Substitutions in a minibinder against a DUF7716 protein

A lone tryptophan sits in a loop of the binding site, among tyrosines and many acidic residues. The site belongs to the target, a DUF7716 domain-containing protein from Gammaproteobacteria. Every structure and outcome here expresses a computational model's view of the interface, with nothing measured in a laboratory.

Target sequence: MTIDVLITLATVLLKIEDLPWEYALYIPAAEATWSEDMKCMVLDPEETDDPDDDPDVAKVNCLKYALTISDVQDIVENANAQKKNIDSKVLLDAIKYYYDNGAFITLS

Starting binder, 66 residues: RPDFSRIENPREVAFYRAYFAIQAFSRSNGGPPLSEEQLAILRTIAEESDSVLLRRDVRAFLERVQ

Backbone model:
């Protein structure tokens, strides 16, 4: 049970290759510091009464749009191409970096 | 991964291709600055695409690169 429910960012990263690329990651609207325990949701951004607004379930849970699942999958693929045996903390850093900068992190 | 073969509207295909090209440029060049032409293309996509996902993603991308 990984879509449409509140889960940790660590769980998203563990399941990332099985998540639907058309969905998006929604993160706490007020969260400035990301952690593996950060609660988030993977939701269909088109499941909304207002196409220019977030899904009601995201708003009820105080979440905001962060990145598409396709973007997260690309970030993980890029990180794995740079280094072998990358742990989840490094993947978290790569996602946060991309979120902040619109660019892939350089690992090394 | 995005699969354009299911998108029948050629205007929407052009939007996705343009956005992915600009995104790839940003990803490879450490992010901003983008050219005024690139920004104008992104603004058009954010306003005119029929895809909720594309509009949301392009809008979020614009907030990061401006």
């Amino acid at each position: 049970m990984t879509i449409d429910v509140l889960i940790t960012l660590a769980t998203v990263l563990l399941k990332i290759e099985d998540l639907p690329w058309e969905y998006a990651l929604y993160i706490p609207a007020a969260e400035a510091t990301w952690s593996e325990d950060m609660k988030c949701m993977v939701l269909d951004p088109e499941e909304t009464d207002d196409p220019d607004d977030d899904p009601d379930v995201a708003k009820v849970n105080c979440l905001k749009y962060a990145l598409t699942i396709s973007d997260v999958q690309d970030i993980v693929e890029n990180a794995n191409a740079q280094k072998k045996n990358i742990d989840s903390k490094v993947l978290l850093d790569a996602i946060k970096y991309y979120y902040d900068n619109g660019a892939f992190i350089t690992l090394s | 991964r995005p699969d354009f073969s299911r998108i029948e509207n050629p205007r929407e295909v052009a939007f996705y291709r343009a956005y992915f090209a600009i995104q790839a440029f940003s990803r490879s060049n450490g992010g901003p600055p983008l050219s005024e032409e690139q920004l104008a293309i992104l603004r058009t996509i954010a306003e005119e695409s029929d895809s909720v996902l594309l509009r949301r993603d392009v809008r979020a991308f614009l907030e990061r690169v401006q």

Each variant makes one substitution in the template, meaning the best design so far.

Binder Arg56, in helix 3, forms a salt bridge with target Asp54 and rests against Tyr65. Does Arg56 to Glu help, hurt or leave predicted binding alone? It hurts greatly. The model finds no reliable placement for the binder, probably in part because a negative charge now faces an acidic loop.

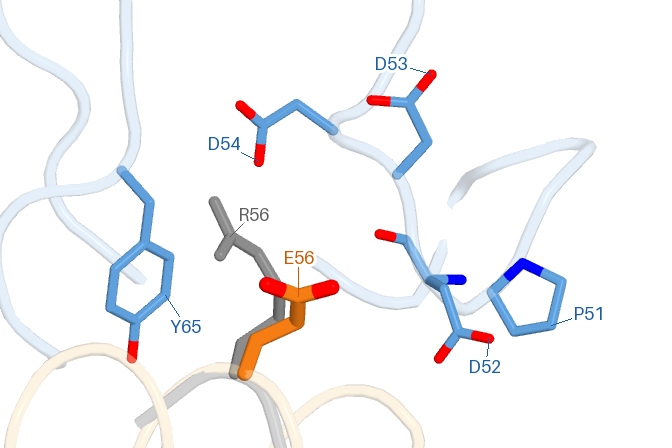
Arg56 to Glu overlaid on the template's pose, with the old side chain gray, the new one orange and target residues, including Asp54 and Tyr65, blue. Dashes in these pictures mark polar contacts in a single prediction; only those that persist from model to model count as bonds in the text.

Binder Arg27, in helix 1, forms salt bridges with target Asp71 and Asp74, lies against Tyr98 and Phe104, and hydrogen-bonds to Tyr98. Is Arg27 to Asn a help, a hindrance or neither? A large hindrance to predicted binding. No convincing complex emerges, and short, neutral asparagine presumably cannot span the two aspartates.

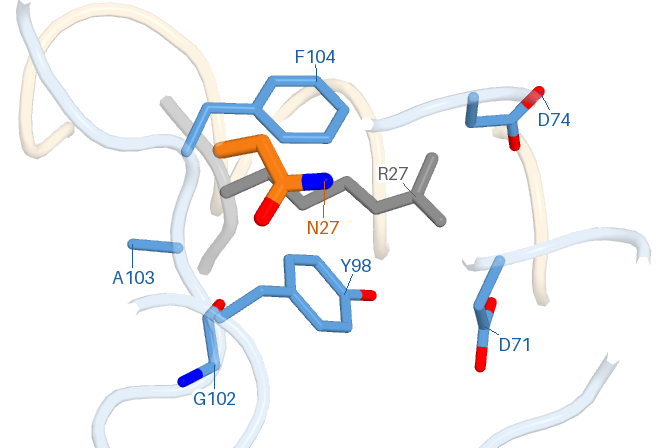
Arg27 to Asn, with target Asp71, Asp74 and Tyr98.

Binder Leu53, in helix 3, touches target Glu22, Pro45 and Thr68. Does Leu53 to Tyr deserve priority when choosing binders to make? Yes, predicted binding rises, and this variant becomes the template. Tyrosine keeps Glu22 and Thr68, trades Pro45 for Trp21 and Glu46, and makes a backbone hydrogen bond to Glu46. The ring's broader coverage seems to outweigh a lost hydrogen bond between binder Gln23 and target Asp71.

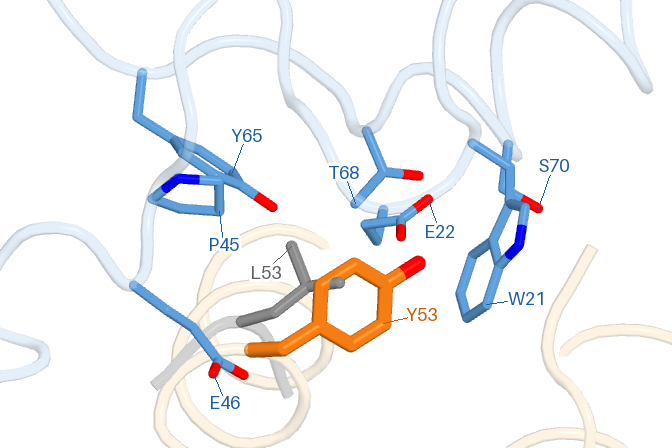
Leu53 to Tyr, with target Trp21, Glu22, Glu46 and Thr68.

In this template, binder Arg27 keeps its salt bridges and aromatic neighbors, and its backbone hydrogen-bonds to that of target Phe104. Would Arg27 to Trp make modelled binding better or worse? Far worse. The binder's position becomes uncertain, suggesting that a bulky ring cannot replace charge pairing, even beside aromatic residues.

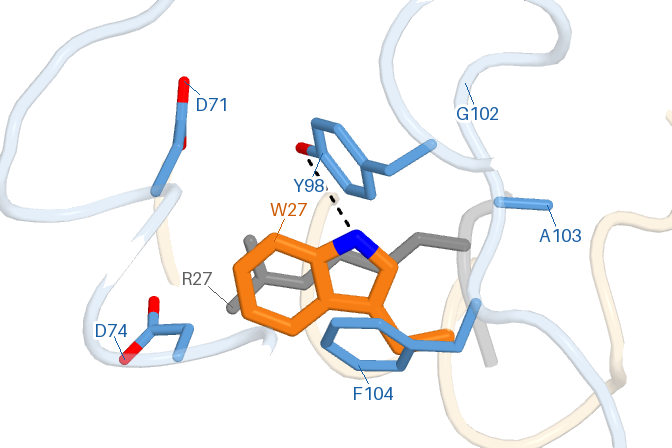
Arg27 to Trp, with target Asp74, Tyr98 and Phe104.

Is binding predicted to be tighter or looser after binder Arg27 to Ile, at the same acidic and aromatic patch? Much looser, with no dependable bound arrangement. Branched, nonpolar isoleucine probably leaves the target's aspartates without a partner.

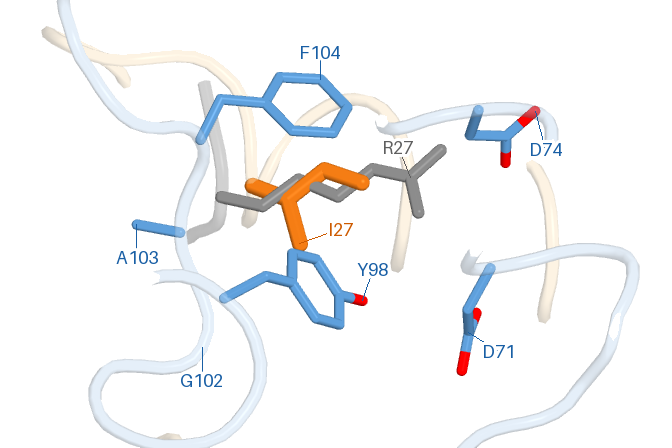
Arg27 to Ile, with target Asp71, Asp74 and Phe104.

Binder Asp3 lies in a loop and makes no lasting target contact. How does Asp3 to Ala rate: helpful, harmful or neutral? Very harmful to predicted binding. The model cannot settle on a complex, a result the contacts do not explain.

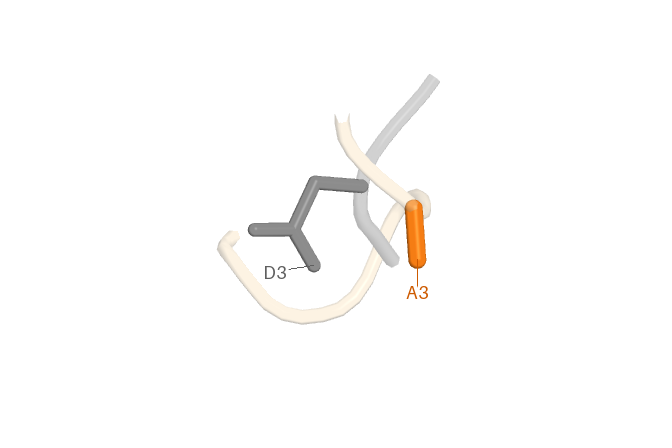
Asp3 to Ala overlaid on the template's pose, with no target residue near enough to draw.

What is the verdict on binder Arg27 to Lys, which keeps a positive charge at the position facing target Asp71 and Asp74? It is a major hindrance to computed binding, leaving no trustworthy pose. Charge alone appears insufficient: arginine's flat guanidinium group can share hydrogen bonds between carboxylates and lie against rings in ways that lysine's amine cannot match.

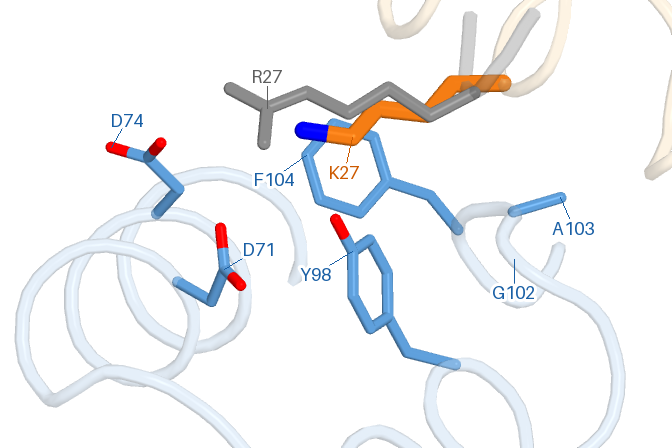
Arg27 to Lys, with target Asp71, Asp74 and Tyr98.

Binder Ser51, in the loop before helix 3, only grazes target Glu46. Should Ser51 to Asn be prioritized? No, predicted binding falls steeply, and the interface is unresolved. Serine may help cap the helix, but its faint target contact does not account for the loss.

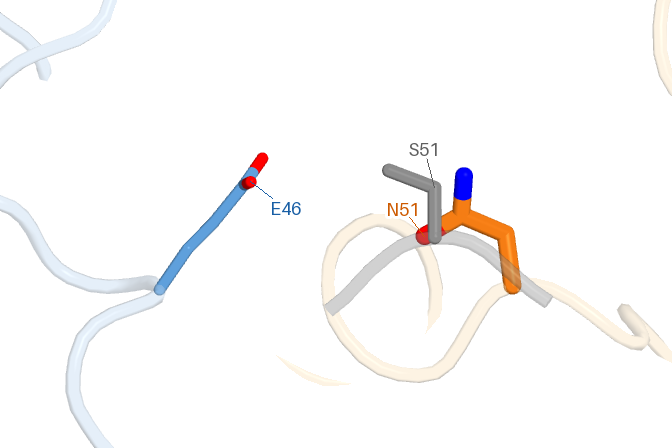
Ser51 to Asn, with target Glu46.

Binder Arg64, in helix 3, hydrogen-bonds to the backbone of target Ala66 and Tyr99 and touches Leu67, Tyr98, Tyr99 and Gly102. Would Arg64 to Gln be expected to bind better or worse? Much worse. Glutamine touches target Asn101 and Gly102 and bonds to the Gly102 backbone, apparently lacking the reach for arginine's partners. Other contacts shift too: binder Arg6 gains a salt bridge with target Glu22, while binder Arg27 loses its backbone bond to target Phe104.

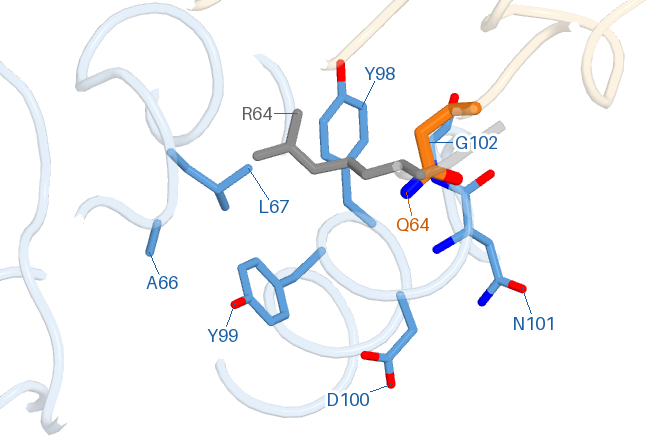
Arg64 to Gln, with target Ala66, Tyr99, Asn101 and Gly102.

Binder Asp57, in helix 3, rests on target Thr68, close to the like charge of Asp71. Tighter or looser after Asp57 to Gln? Looser, the model predicts. Glutamine retains Thr68 and hydrogen-bonds to Asp71, and binder Asn29 gains a bond to target Thr106. These seemingly favorable contacts leave the decline unexplained.

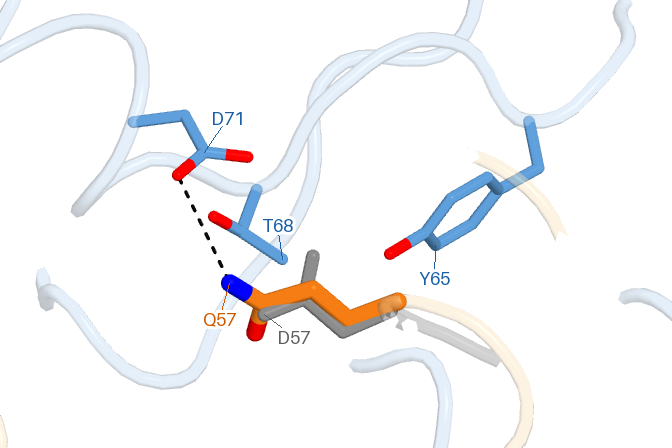
Asp57 to Gln, with target Tyr65, Thr68 and Asp71.

Binder Gln23, in helix 1, brushes target Asp71 and Tyr98. Does Gln23 to Asn help, hurt or do neither? It sharply hurts predicted binding. Asparagine hydrogen-bonds to Tyr98, while binder Pro2 meets target Ser70 and binder Val52 loses target Pro51. The shorter side chain may draw the binder into a less favorable position.

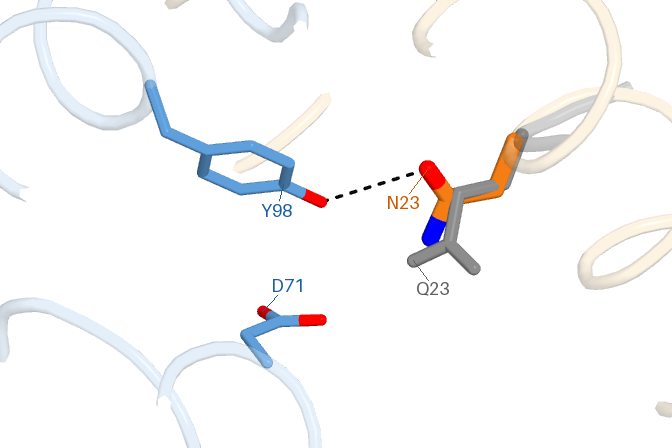
Gln23 to Asn, with target Asp71 and Tyr98.

Binder Arg56 now pairs with target Asp54, lies against Pro51 and Tyr65, and bonds to the backbone of Pro51 and Asp53. Is Arg56 to Pro a help or a hindrance? A severe hindrance to modelled binding, with no credible complex. Proline cannot donate those hydrogen bonds and probably distorts helix 3.

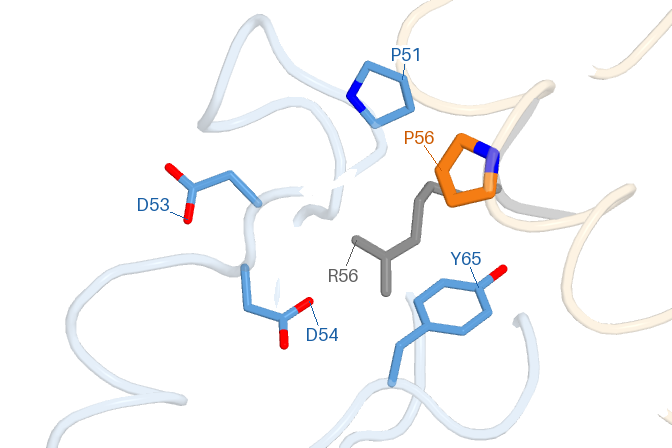
Arg56 to Pro overlaid on the template's pose, with target Pro51, Asp53, Asp54 and Tyr65.

Should binder Arg27 to His, at the position joining target Asp71, Asp74, Tyr98 and Phe104, move up the queue for making? No, expected binding drops a long way. Histidine still touches both rings and hydrogen-bonds to Tyr98, but the salt bridges disappear. Aromatic contact alone seems inadequate here.

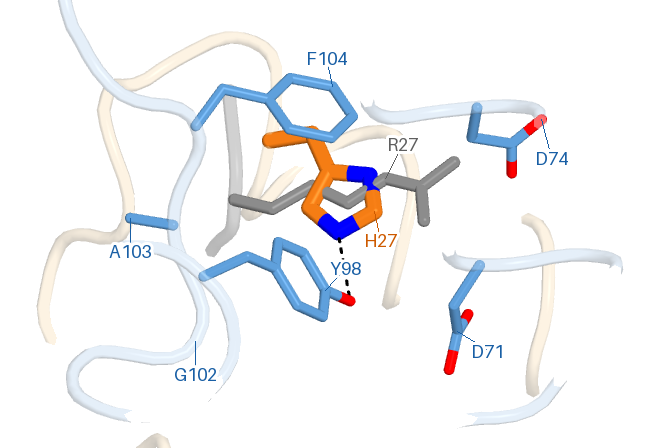
Arg27 to His, with target Asp71, Asp74, Tyr98 and Phe104.

Binder Arg1, in the opening loop, lightly touches target Trp21, Ser70 and Gln73. Would Arg1 to Leu make predicted binding worse or better? Far worse, and the binder has no well-defined placement. Losing positive charge near an acidic target may matter, though such slight contacts cannot establish the cause.

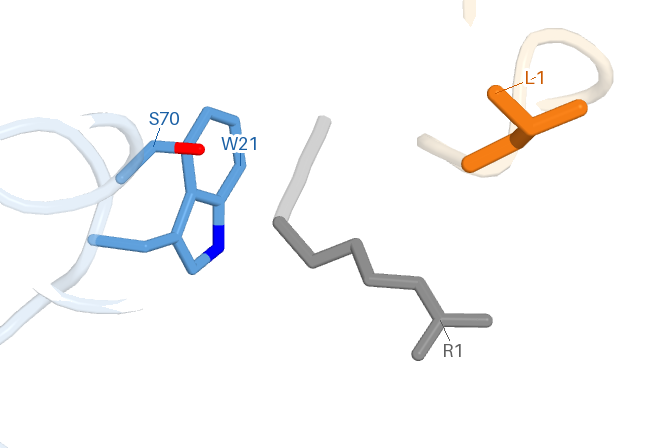
Arg1 to Leu overlaid on the template's pose, with target Trp21 and Ser70.

Binder Pro32 sits in a loop without a consistent target contact. Tighter or looser after Pro32 to Arg? Much tighter in the prediction, so this variant, which retains Tyr53, becomes the template. Arg32 makes no consistent contact either, and binder Arg56 loses its bonds to target Asp53 and Asp54, so the contacts do not explain the gain. Long-range attraction to the acidic target or altered loop flexibility might contribute.

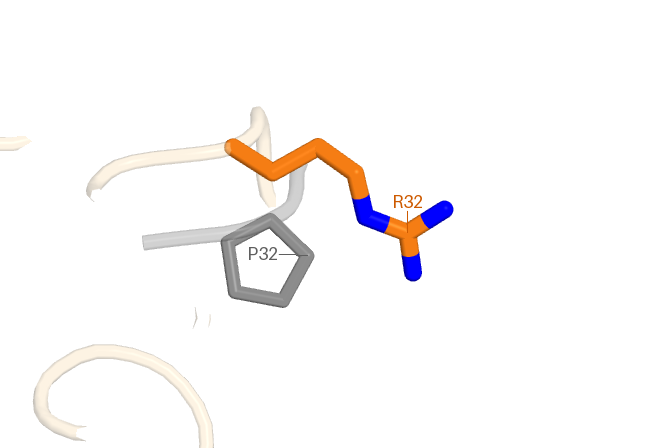
Pro32 to Arg, with no target residue near enough to draw.

Binder Val52, in helix 3, nestles against target Glu46, Asp49 and Pro51. Is Val52 to Asp helpful, harmful or neutral? Very harmful to computed binding. No clear pose remains, plausibly because a carboxylate replaces nonpolar packing and repels the acidic loop.

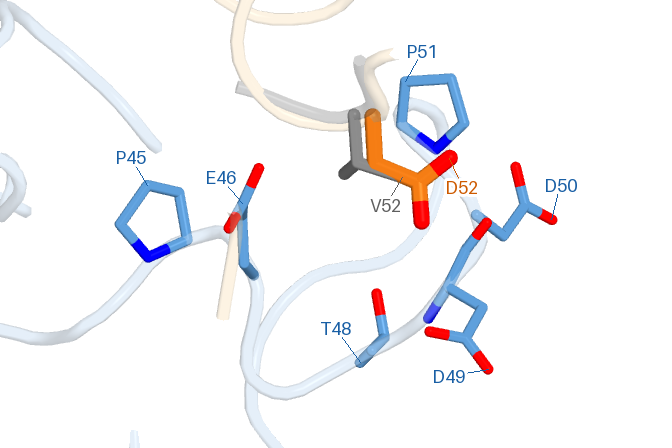
Val52 to Asp overlaid on the template's pose, with target Glu46, Asp49 and Pro51.

Binder Asp57 still touches target Thr68 near Asp71. What is the verdict on Asp57 to Thr? A large hindrance to predicted binding. Threonine keeps Thr68, but among other shifts, binder Arg27 loses its salt bridge to target Asp71 and binder Ser26 its bond to target Gly102. Since both neutral replacements do worse, aspartate may help organize the binder's own side chains.

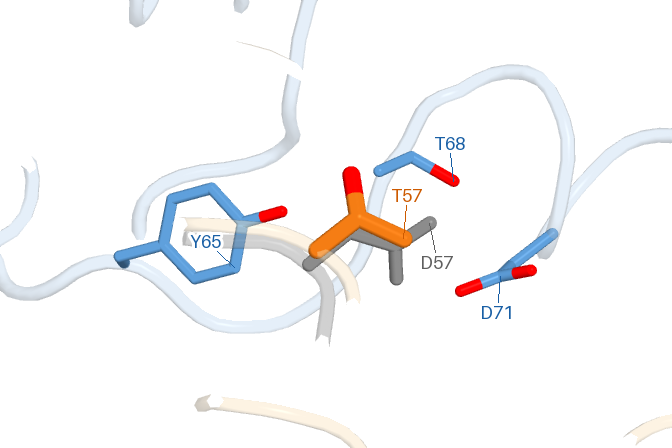
Asp57 to Thr, with target Tyr65, Thr68 and Asp71.

Binder Arg64 now bonds to the backbone of target Ala66 and lies against Tyr98, Tyr99 and Gly102. Is Arg64 to Asp worth prioritizing? No, predicted binding falls heavily, and the model cannot place the binder reliably. Aspartate probably lacks both the reach and the hydrogen-bond donors this position uses.

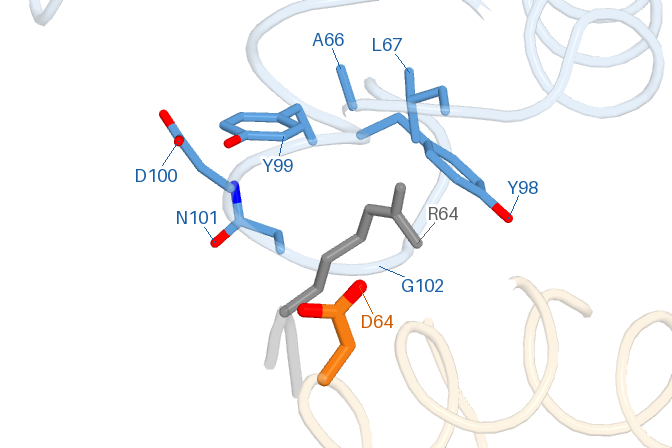
Arg64 to Asp, with target Ala66, Tyr98, Tyr99 and Gly102.

The best design combines Leu53 to Tyr with Pro32 to Arg. Its interface is modelled with confidence, and it is predicted to bind far better than the starting binder.

Final sequence: RPDFSRIENPREVAFYRAYFAIQAFSRSNGGRPLSEEQLAILRTIAEESDSVYLRRDVRAFLERVQ

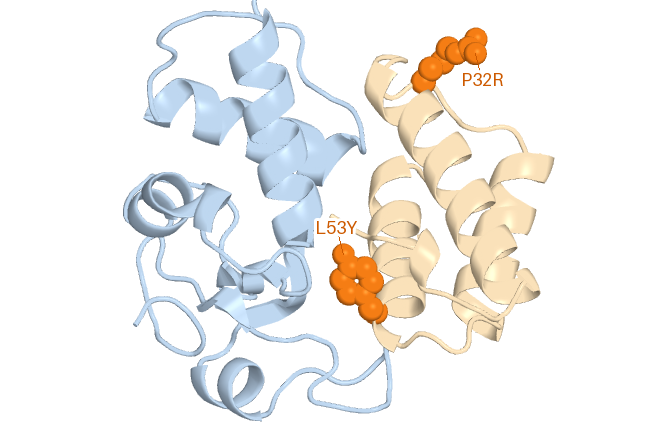
The final complex, with the target pale blue, the binder pale orange and binder Arg32 and Tyr53 as orange spheres.

Against this target, the predictions favor an interface carried by arginines on helices 1 and 3. Binder Arg27 joins target Asp71 and Asp74 to the Tyr98 and Phe104 patch, and asparagine, tryptophan, isoleucine, histidine and even lysine fall far short. Binder Arg56 and Arg64 each combine a hydrogen bond to the target's backbone with packing against tyrosine. Along the target's loops, the predictions favor nonpolar valine at binder position 52 and a broad tyrosine ring at 53.

They also favor arginine at binder positions 1 and 32 and keeping Asp3, Gln23, Ser51 and Asp57, although direct contacts say little about why. The changes to avoid are acidic side chains at binder positions 52, 56 and 64, proline at 56, and shorter replacements for the interface arginines. Removing negative charge is no general remedy, since predicted binding also drops when binder Asp3 or Asp57 is replaced.